Biochemist: The target is a Klebsiella pneumoniae glycosyltransferase, possibly just one domain of it: MKNEIIILTRSLPMHNIGGMEVVCWDLCCALANKGYQITVLTTVLPEGARYDNIHGHLKVVPISNTIAGKYNKAWWVGTAEYLRSNMGKNIHAVISISAAGFSCLKYKNNFKNTKFIRQAHGTSYYEFF

The starting design is a 76-residue minibinder: MITAFKYLKKYKGSIILLIENEDEIEVIIKSEKNAKEAVKLLKKMYKEKYGKKADFSIEEIEDKNDKTVYFVQKDN

Computed backbone of the complex, before any changes:
């Protein structure tokens, strides 16, 4: 299996909310075009949403019971559970767009060779312990 | 410079994450008391910066050690 990357974002262009979703999507597509296997965890998609999967290299996984473009309890629980269920897999990186991947840090020590990256756009301060 | 950080500076020891851009303000804070104070300060900041009222929500989440922390975000 080629290197897998998990990307977490609360919204994508398919949500039709506006904002910075295009920047995140462009990153996903660029990595998929380089040959990575990209899984994008996001919130519930509108009915009939479609996207270019880059010849099977890009998969969007909406988290059950979420609200489009928002962080709710189902988001934090579901993303952490996704990471827990993928223990033992060869994951190259977990990329959190803003705060989206915060709950996944619970399992960081279970992924010895995985880079955990947070990407922020615009003006920001952040501290990770 | 991040305007939210200026307003929240005295709570910096309690802040795990602070992100501010055109579309969002997101803060993760270690204590509920400080999260409630942060909401008050962020409402004040938003009024001074944009001349508008803003609502913020607080949600309990768990950090990497299963400790409860408080996610503060701007409501639409």
């Amino acid at each position: 299996m080629k290197n897998e990357i998990i990307i977490l974002t609360r919204s994508l262009p398919m949500h039709n909310i506006g904002g910075m979703e295009v920047v995140c999507w462009d990153l996903c597509c660029a990595l998929a075009n380089k040959g990575y296997q990209i899984t994008v965890l996001t919130t519930v998609l509108p009915e009939g949403a479609r996207y270019d999967n880059i010849h099977g290299h890009l998969k969007v996984v909406p988290i059950s019971n979420t609200i489009a473009g928002k962080y709710n309890k189902a988001w934090w629980v579901g993303t952490a559970e996704y990471l827990r269920s993928n223990m033992g897999k060869n994951i190259h990186a977990v990329i959190s767009i803003s705060a989206a991947g915060f709950s996944c840090l619970k399992y960081k020590n279970n992924f010895k060779n995985t880079k955990f990256i947070r990407q922020a756009h615009g003006t920001s301060y952040y501290e990770f312990f | 410079m991040i305007t939210a950080f200026k307003y929240l500076k005295k709570y910096k020891g309690s802040i795990i994450l602070l992100i501010e851009n055109e579309d969002e303000i997101e803060v993760i804070i270690k204590s509920e008391k400080n999260a409630k104070e942060a909401v008050k300060l962020l409402k004040k900041m938003y009024k001074e910066k944009y001349g508008k009222k803003a609502d913020f929500s607080i949600e309990e989440i768990e950090d990497k050690n299963d400790k409860t922390v408080y996610f503060v975000q701007k409501d639409n």

Where do they meet?

Structural biologist: Binder strand 1 pairs with the target's backbone from Thr123 to Glu127. The other strands cover the target's Tyr71, Trp76, Ala99 and Phe102, with salt bridges to its Arg10 and Lys106. All structures and outcomes here are computed rather than measured, so real binding may differ.

Biochemist: Take methionine 1 to phenylalanine, aspartate 66 to tyrosine and glutamine 73 to leucine in the binder. The originals respectively graze target Thr123, form a salt bridge with Lys106 and hydrogen-bond to Tyr71's backbone.

Structural biologist: Predicted affinity is far lower, and the mutant cannot be placed reliably. Losing polar anchors may be responsible, but the substitutions' effects are inseparable.

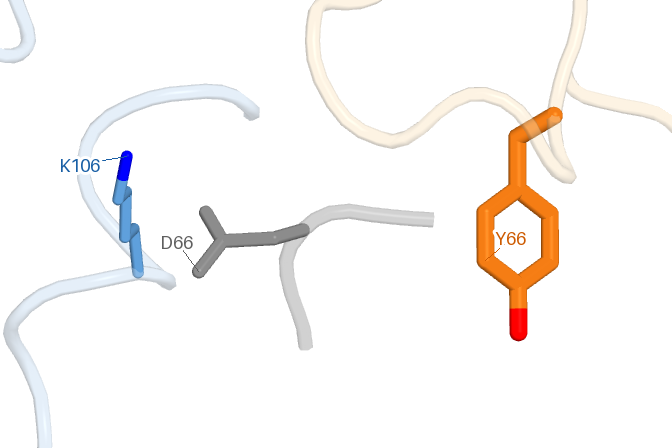
Aspartate 66 to tyrosine near target Lys106, overlaid on the earlier pose, with the old side chain gray, the new orange and target residues blue. Each close-up shows one of several predicted models, with close polar atoms joined by dashes; only those that persist from model to model count as bonds in the text.

Biochemist: What about isoleucine 61 to valine, glutamate 62 to aspartate and aspartate 66 to glycine? Ile61, on strand 3, rests against target Trp76 and Phe102, and both acids pair with target Lys106.

Structural biologist: This ranks higher and becomes the reference, the design we build on and compare against. Val61 keeps both aromatic contacts and adds target Ser103, while Asp62 retains the salt bridge that Gly66 gives up. Shorter side chains may let strand 3 sit closer.

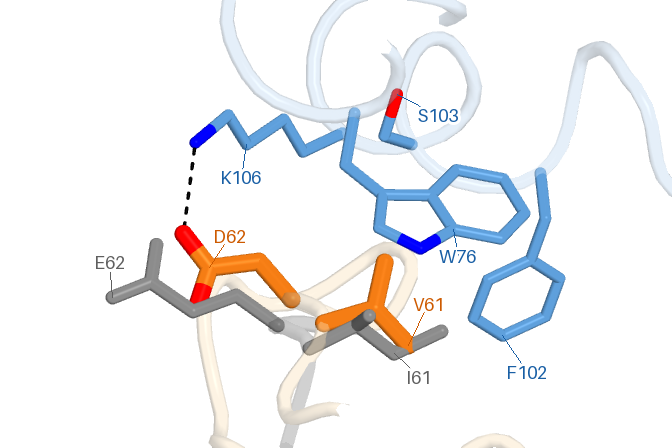
Isoleucine 61 to valine and glutamate 62 to aspartate, with target Trp76, Phe102, Ser103 and Lys106.

Biochemist: And lysine 12 to glutamine, valine 69 to asparagine and phenylalanine 71 to methionine? Lys12 skims target Phe128. On strand 4, Val69 meets target Phe102, and Phe71 covers target Tyr71, Trp76 and Ala99.

Structural biologist: The mutant ranks lower. Asn69 loses Phe102 and Met71 loses Ala99, suggesting poorer coverage of the target's hydrophobic patch.

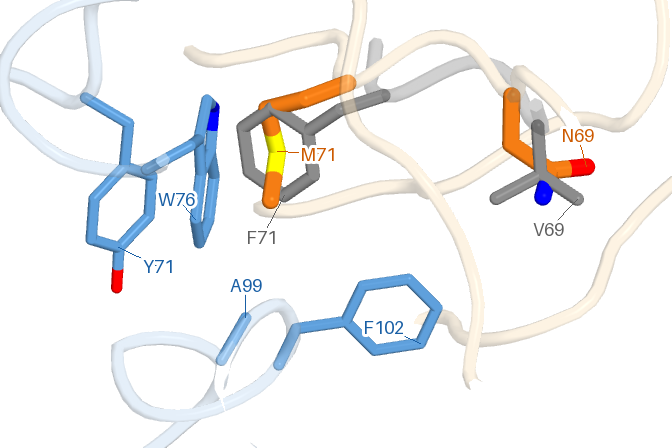
Phenylalanine 71 to methionine and valine 69 to asparagine, with target Tyr71, Trp76, Ala99 and Phe102.

Biochemist: Consider lysine 12 to tryptophan, leucine 17 to isoleucine and valine 69 to serine. Leu17, on strand 1, contacts target Ala99, Arg118 and Glu127.

Structural biologist: Predicted affinity is much lower. None of the new residues holds a contact, and strand 1 loses hydrogen bonds to target Thr123 and His121. Branching near the backbone at 17, polarity at 69 or both may unseat the sheet.

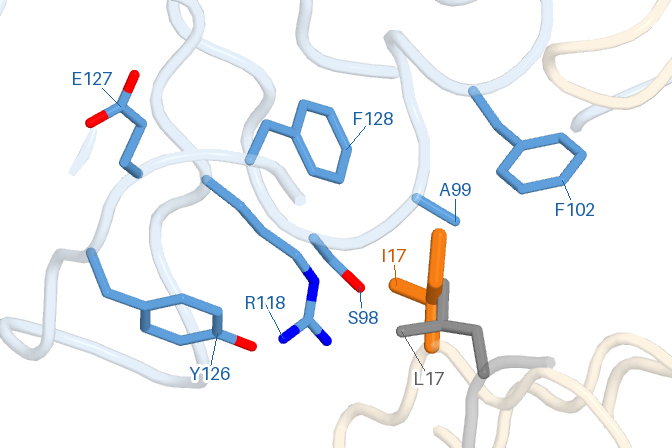
Leucine 17 to isoleucine, with target Ala99, Phe102, Arg118 and Glu127.

Biochemist: How about glutamate 24 to alanine, glutamate 60 to arginine and aspartate 75 to glutamate? Glu24, on strand 2, forms a salt bridge with target Arg10; the others only brush target Trp76 and Lys70.

Structural biologist: It ranks lower. Positions 60 and 75 remain marginal, so alanine's inability to pair with Arg10 is the likeliest cause.

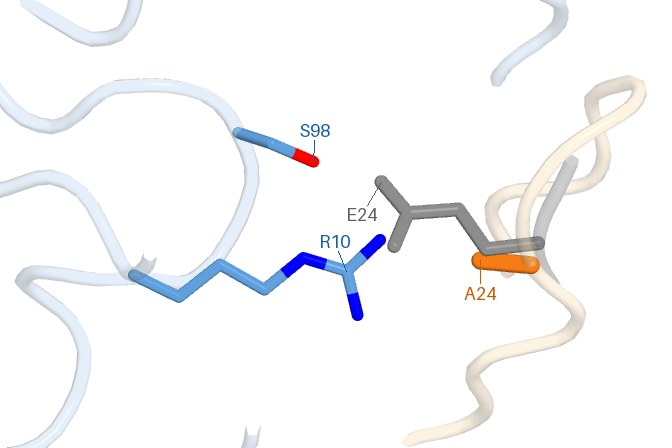
Glutamate 24 to alanine, with target Arg10 and Ser98.

Biochemist: What does valine 61 to phenylalanine do alone? The valine nestles among target Trp76, Phe102 and Ser103.

Structural biologist: That ranks far lower, with no dependable binding orientation. The ring is probably too large for the space.

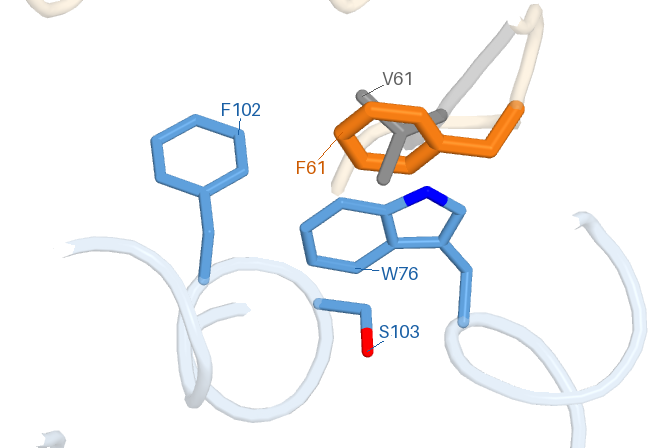
Valine 61 to phenylalanine, with target Trp76, Phe102 and Ser103.

Biochemist: Next are leucine 17 to methionine, asparagine 21 to serine and phenylalanine 71 to glutamine. Asn21 hydrogen-bonds to target His121's backbone, and the other two share target Ala99.

Structural biologist: Predicted affinity is far lower, and no convincing complex emerges. Altering strand 1 and the aromatic contact together may remove too much support, though no single substitution can be blamed.

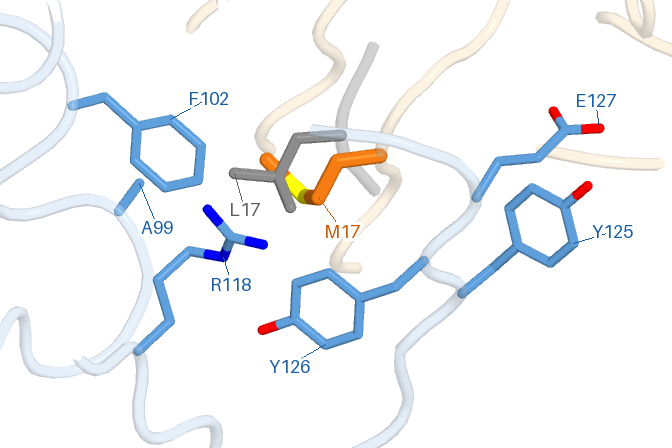
Leucine 17 to methionine, with target Ala99, Arg118 and Glu127.

Biochemist: And valine 61 to glutamine, in that spot beside target Trp76 and Phe102?

Structural biologist: It ranks much lower, and its placement is uncertain. Burying an amide there is probably costly. Together with the phenylalanine result, this suggests a need for something compact and nonpolar.

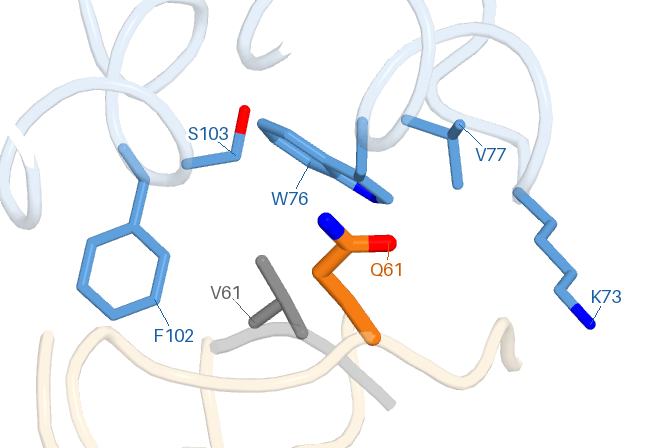
Valine 61 to glutamine, with target Trp76, Phe102 and Ser103.

Biochemist: Along strand 1, take leucine 18 to glutamine, isoleucine 19 to methionine and asparagine 21 to phenylalanine. Leu18 pairs with target Tyr126, Ile19 touches target Ser98 and Tyr125, and Asn21 bonds to target His121.

Structural biologist: Predicted affinity is lower. Gln18's backbone pairs with Tyr125 instead, Met19 moves to target Ala120 and Ser124, and Phe21 lies against target Met20, His121 and Gly122. The new packing may not repay the lost hydrogen bond at 21.

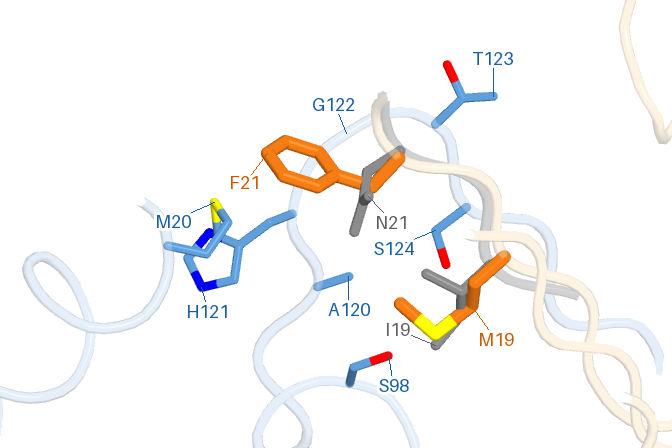
Isoleucine 19 to methionine and asparagine 21 to phenylalanine, with target Met20, Ala120, His121 and Ser124.

Biochemist: What of glutamate 26 to leucine? This strand 2 acid forms a salt bridge with target Arg10 and hydrogen-bonds to target Tyr71 and the Ala99 backbone.

Structural biologist: Predicted affinity is higher, making this the reference. Leu26 gives up those bonds and packs against Tyr71 and Ala99, while binder Lys64 gains target Phe129. Leucine likely fills this site without the cost of stripping water from a charge.

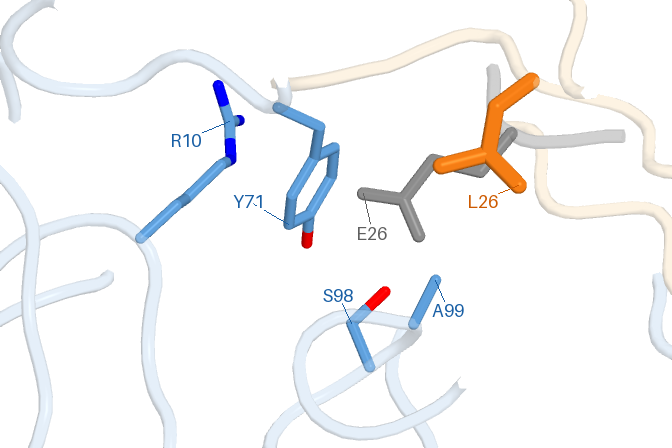
Glutamate 26 to leucine, with target Arg10, Tyr71 and Ala99.

Biochemist: Now leucine 17 to methionine, serine 31 to threonine and lysine 64 to proline? Leu17 touches target Ala99, Ser31 has no lasting partner, and loop residue Lys64 lies against target Leu105 and Phe129.

Structural biologist: This mutant ranks lower. Met17 adds target Tyr126 and Phe129, and Pro64 meets target Phe102, Leu105 and Phe128. Binder Val61 and Asp62 lose some packing, but the contacts offer no clear explanation.

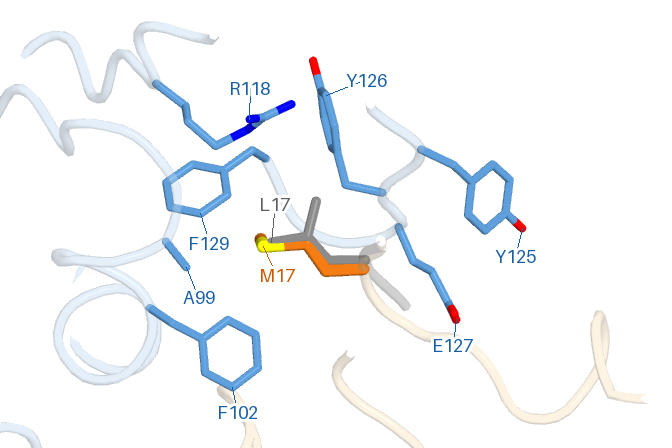
Leucine 17 to methionine, with target Ala99, Tyr126 and Phe129.

Biochemist: Consider isoleucine 16 to tyrosine, leucine 17 to valine and leucine 26 to serine. Ile16 covers target Phe102, and both leucines reach target Ala99.

Structural biologist: Its predicted affinity is lower. Tyr16 moves to target Tyr126, binder Leu18 takes over Phe102, and Ser26 hardly reaches target Tyr71 or Ala99. Strand 1 seems to slip along its partner while position 26 is left underfilled.

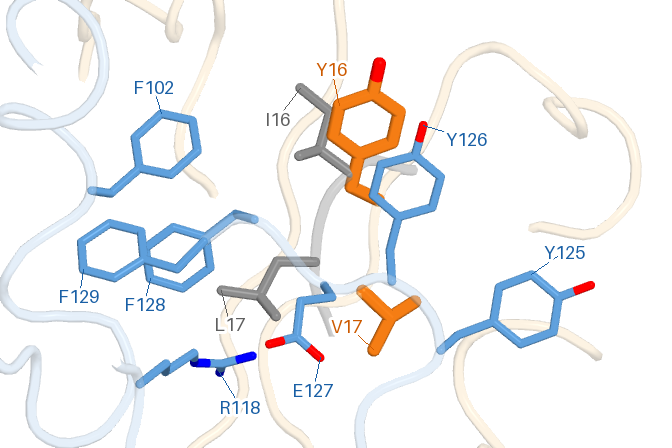
Leucine 17 to valine and isoleucine 16 to tyrosine, with target Phe102, Tyr125 and Tyr126.

Biochemist: And glutamate 59 to glycine, aspartate 62 to serine and phenylalanine 71 to methionine? Glu59 touches target Asn72 and bonds to target Lys73's backbone, Asp62 pairs with target Lys106, and Phe71 covers the aromatic patch.

Structural biologist: It ranks lower than the reference. Gly59 loses contact, Ser62 cannot form the salt bridge, and Met71 again misses target Ala99. These losses plausibly add up.

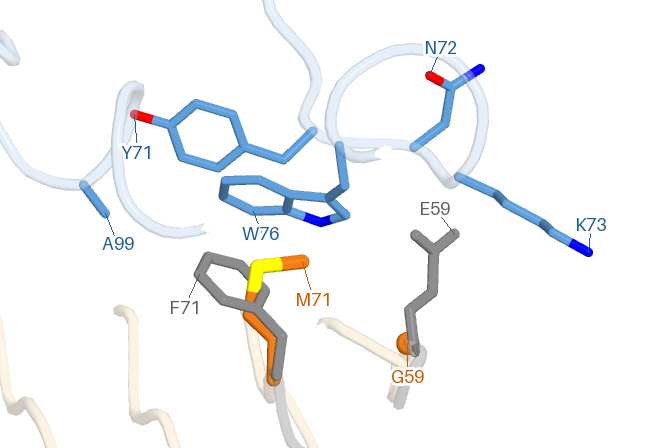
Phenylalanine 71 to methionine and glutamate 59 to glycine, with target Tyr71, Asn72, Lys73 and Trp76.

Biochemist: What about isoleucine 15 to methionine and isoleucine 19 to methionine? The first grazes target Phe128 and the second rests on target Ser98.

Structural biologist: Predicted affinity is much lower, with no trustworthy pose to explain why. Both mutants carrying Met19 fall behind, hinting that a long side chain fits poorly there, though neither isolates it.

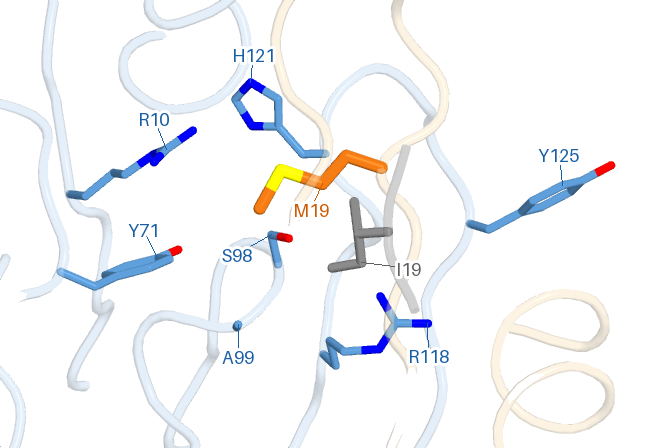
Isoleucine 19 to methionine, with target Ser98, Arg118 and Tyr125.

Biochemist: Take lysine 12 to leucine, leucine 17 to aspartate and lysine 64 to glutamate. Lys12 has no stable partner, Leu17 meets target Ala99, and Lys64 meets target Leu105 and Phe129.

Structural biologist: That ranks lower, although Leu12 reaches target Tyr126 and Asp17 forms a salt bridge with target Arg118. Glu64 keeps only Leu105, and binder Ile16 leaves target Phe102. The charge pair probably cannot replace the lost nonpolar packing.

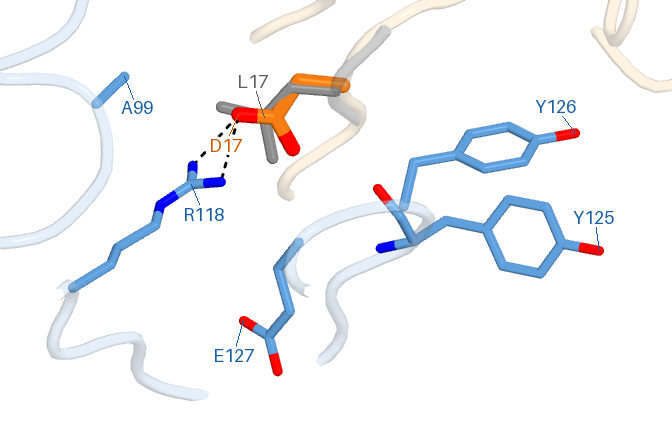
Leucine 17 to aspartate, with target Ala99 and Arg118.

Biochemist: How do leucine 26 to methionine, glycine 66 to glutamine and glutamine 73 to arginine fare? Leu26 and Gln73 both engage target Tyr71, while Gly66 just skirts target Lys106.

Structural biologist: Together they rank far lower, without a reliable docking arrangement. Longer side chains might crowd Tyr71, but that is conjecture.

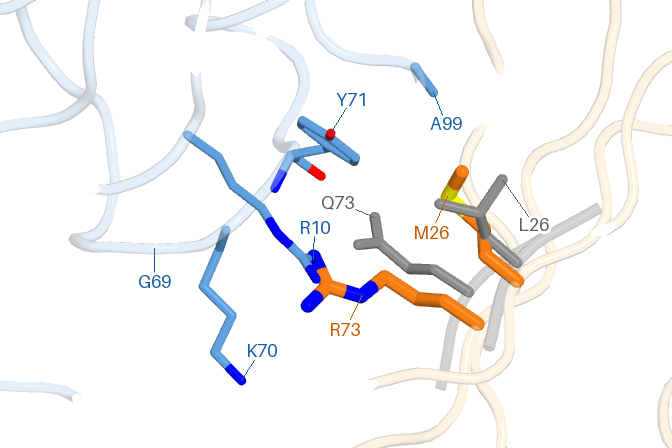
Glutamine 73 to arginine and leucine 26 to methionine, with target Arg10, Lys70, Tyr71 and Ala99.

Biochemist: And glutamate 59 to serine with lysine 64 to proline? Glu59 contacts target Asn72 and Lys73; Lys64 contacts target Leu105 and Phe129.

Structural biologist: The pair ranks higher and becomes the reference. Ser59 keeps Asn72 and hydrogen-bonds to target Trp76 and the Tyr71 backbone, while Pro64 sits against target Phe102 and Leu105. Binder Asp75 also gains a salt bridge with target Lys70. The short hydroxyl may fit neatly, and proline may steady the loop.

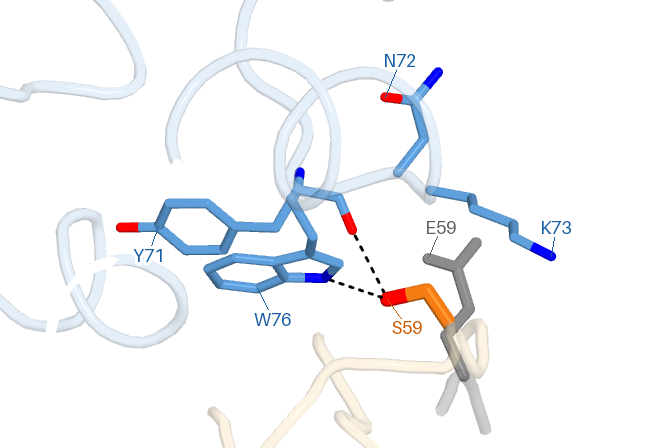
Glutamate 59 to serine, with target Tyr71, Asn72, Lys73 and Trp76.

Biochemist: What of isoleucine 2 to lysine, leucine 17 to valine and glutamate 20 to leucine? Ile2 lies along target Ser124 to Tyr126, Leu17 now touches target Glu127, and Glu20 brushes target Ser124 and Tyr125.

Structural biologist: Predicted affinity is lower. The new residues make little or no contact, and binder Asn21 and Asp23 lose hydrogen bonds to target His121 and Arg10. Reduced nonpolar coverage may loosen this edge of the sheet.

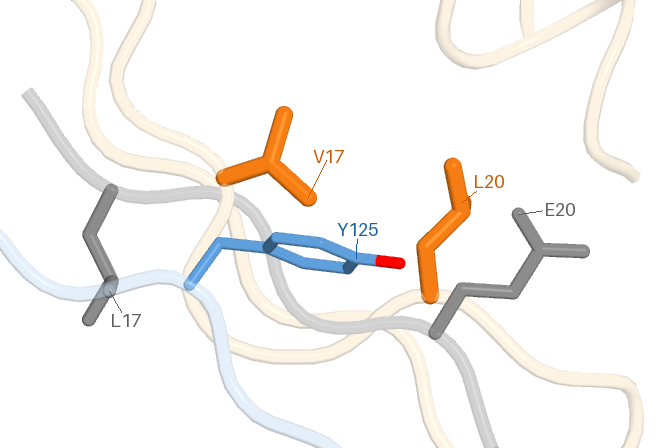
Leucine 17 to valine and glutamate 20 to leucine near target Tyr125, with the old binder overlaid on the new pose.

Biochemist: Consider leucine 17 to methionine, isoleucine 19 to valine and phenylalanine 71 to asparagine. Leu17 meets target Glu127, Ile19 meets target Tyr125, and Phe71 covers target Tyr71, Trp76 and Ala99.

Structural biologist: This ranks higher and is carried forward. Met17 reaches target Ala99, Phe102, Arg118 and Tyr126, while Val19 makes only light contacts and Asn71 keeps just Trp76. Methionine's flexible reach may help, but it also appears in two lower-ranking mutants, so any benefit seems to depend on its neighbors.

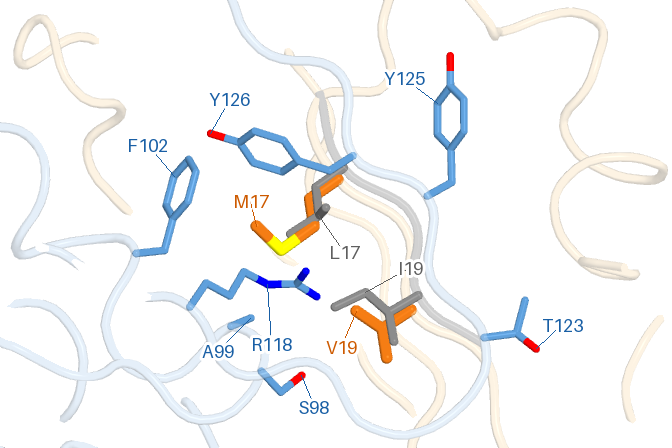
Leucine 17 to methionine and isoleucine 19 to valine, with target Ala99, Phe102, Arg118 and Tyr126.

Biochemist: Which design is best overall?

Structural biologist: That one, with predicted affinity far higher than at the start: MITAFKYLKKYKGSIIMLVENEDEILVIIKSEKNAKEAVKLLKKMYKEKYGKKADFSISEVDDPNGKTVYNVQKDN

Its new residues are Met17, Val19, Leu26, Ser59, Val61, Asp62, Pro64, Gly66 and Asn71.

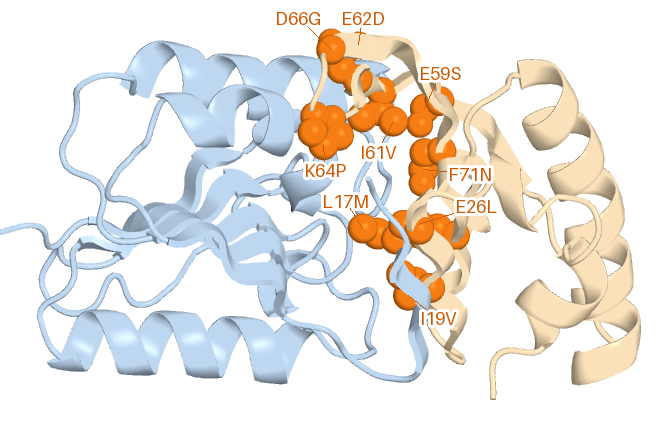
The final complex, with the target pale blue, the binder pale orange and side chains that differ from the start as orange spheres.

Biochemist: So what does this target want from a binder?

Structural biologist: The predictions favor a strand paired with target Thr123 to Glu127, supported by binder Ile2 and Asn21, with leucine or, in a suitable setting, methionine at 17. Beside it they favor nonpolar coverage: binder Leu26 on target Tyr71 and Ala99, a compact Val61 against target Trp76, and binder Ile16, Ile28 and Val69 around target Phe102, with Pro64 on target Leu105.

Polar contacts complete the modelled interface: binder Glu24 near target Arg10 and Ser98, Ser59 and Gln73 bonding to target Tyr71's backbone, and Asp62 and Asp75 pairing with target Lys106 and Lys70. Binder position 71 need not be aromatic.

The clearest things to avoid are a bulky or polar residue at 61 and glutamate at 26. More tentatively, because those substitutions come in groups, the predictions disfavor valine, isoleucine or aspartate at 17, methionine at 19, polar residues at 69, and stripping away the polar anchors.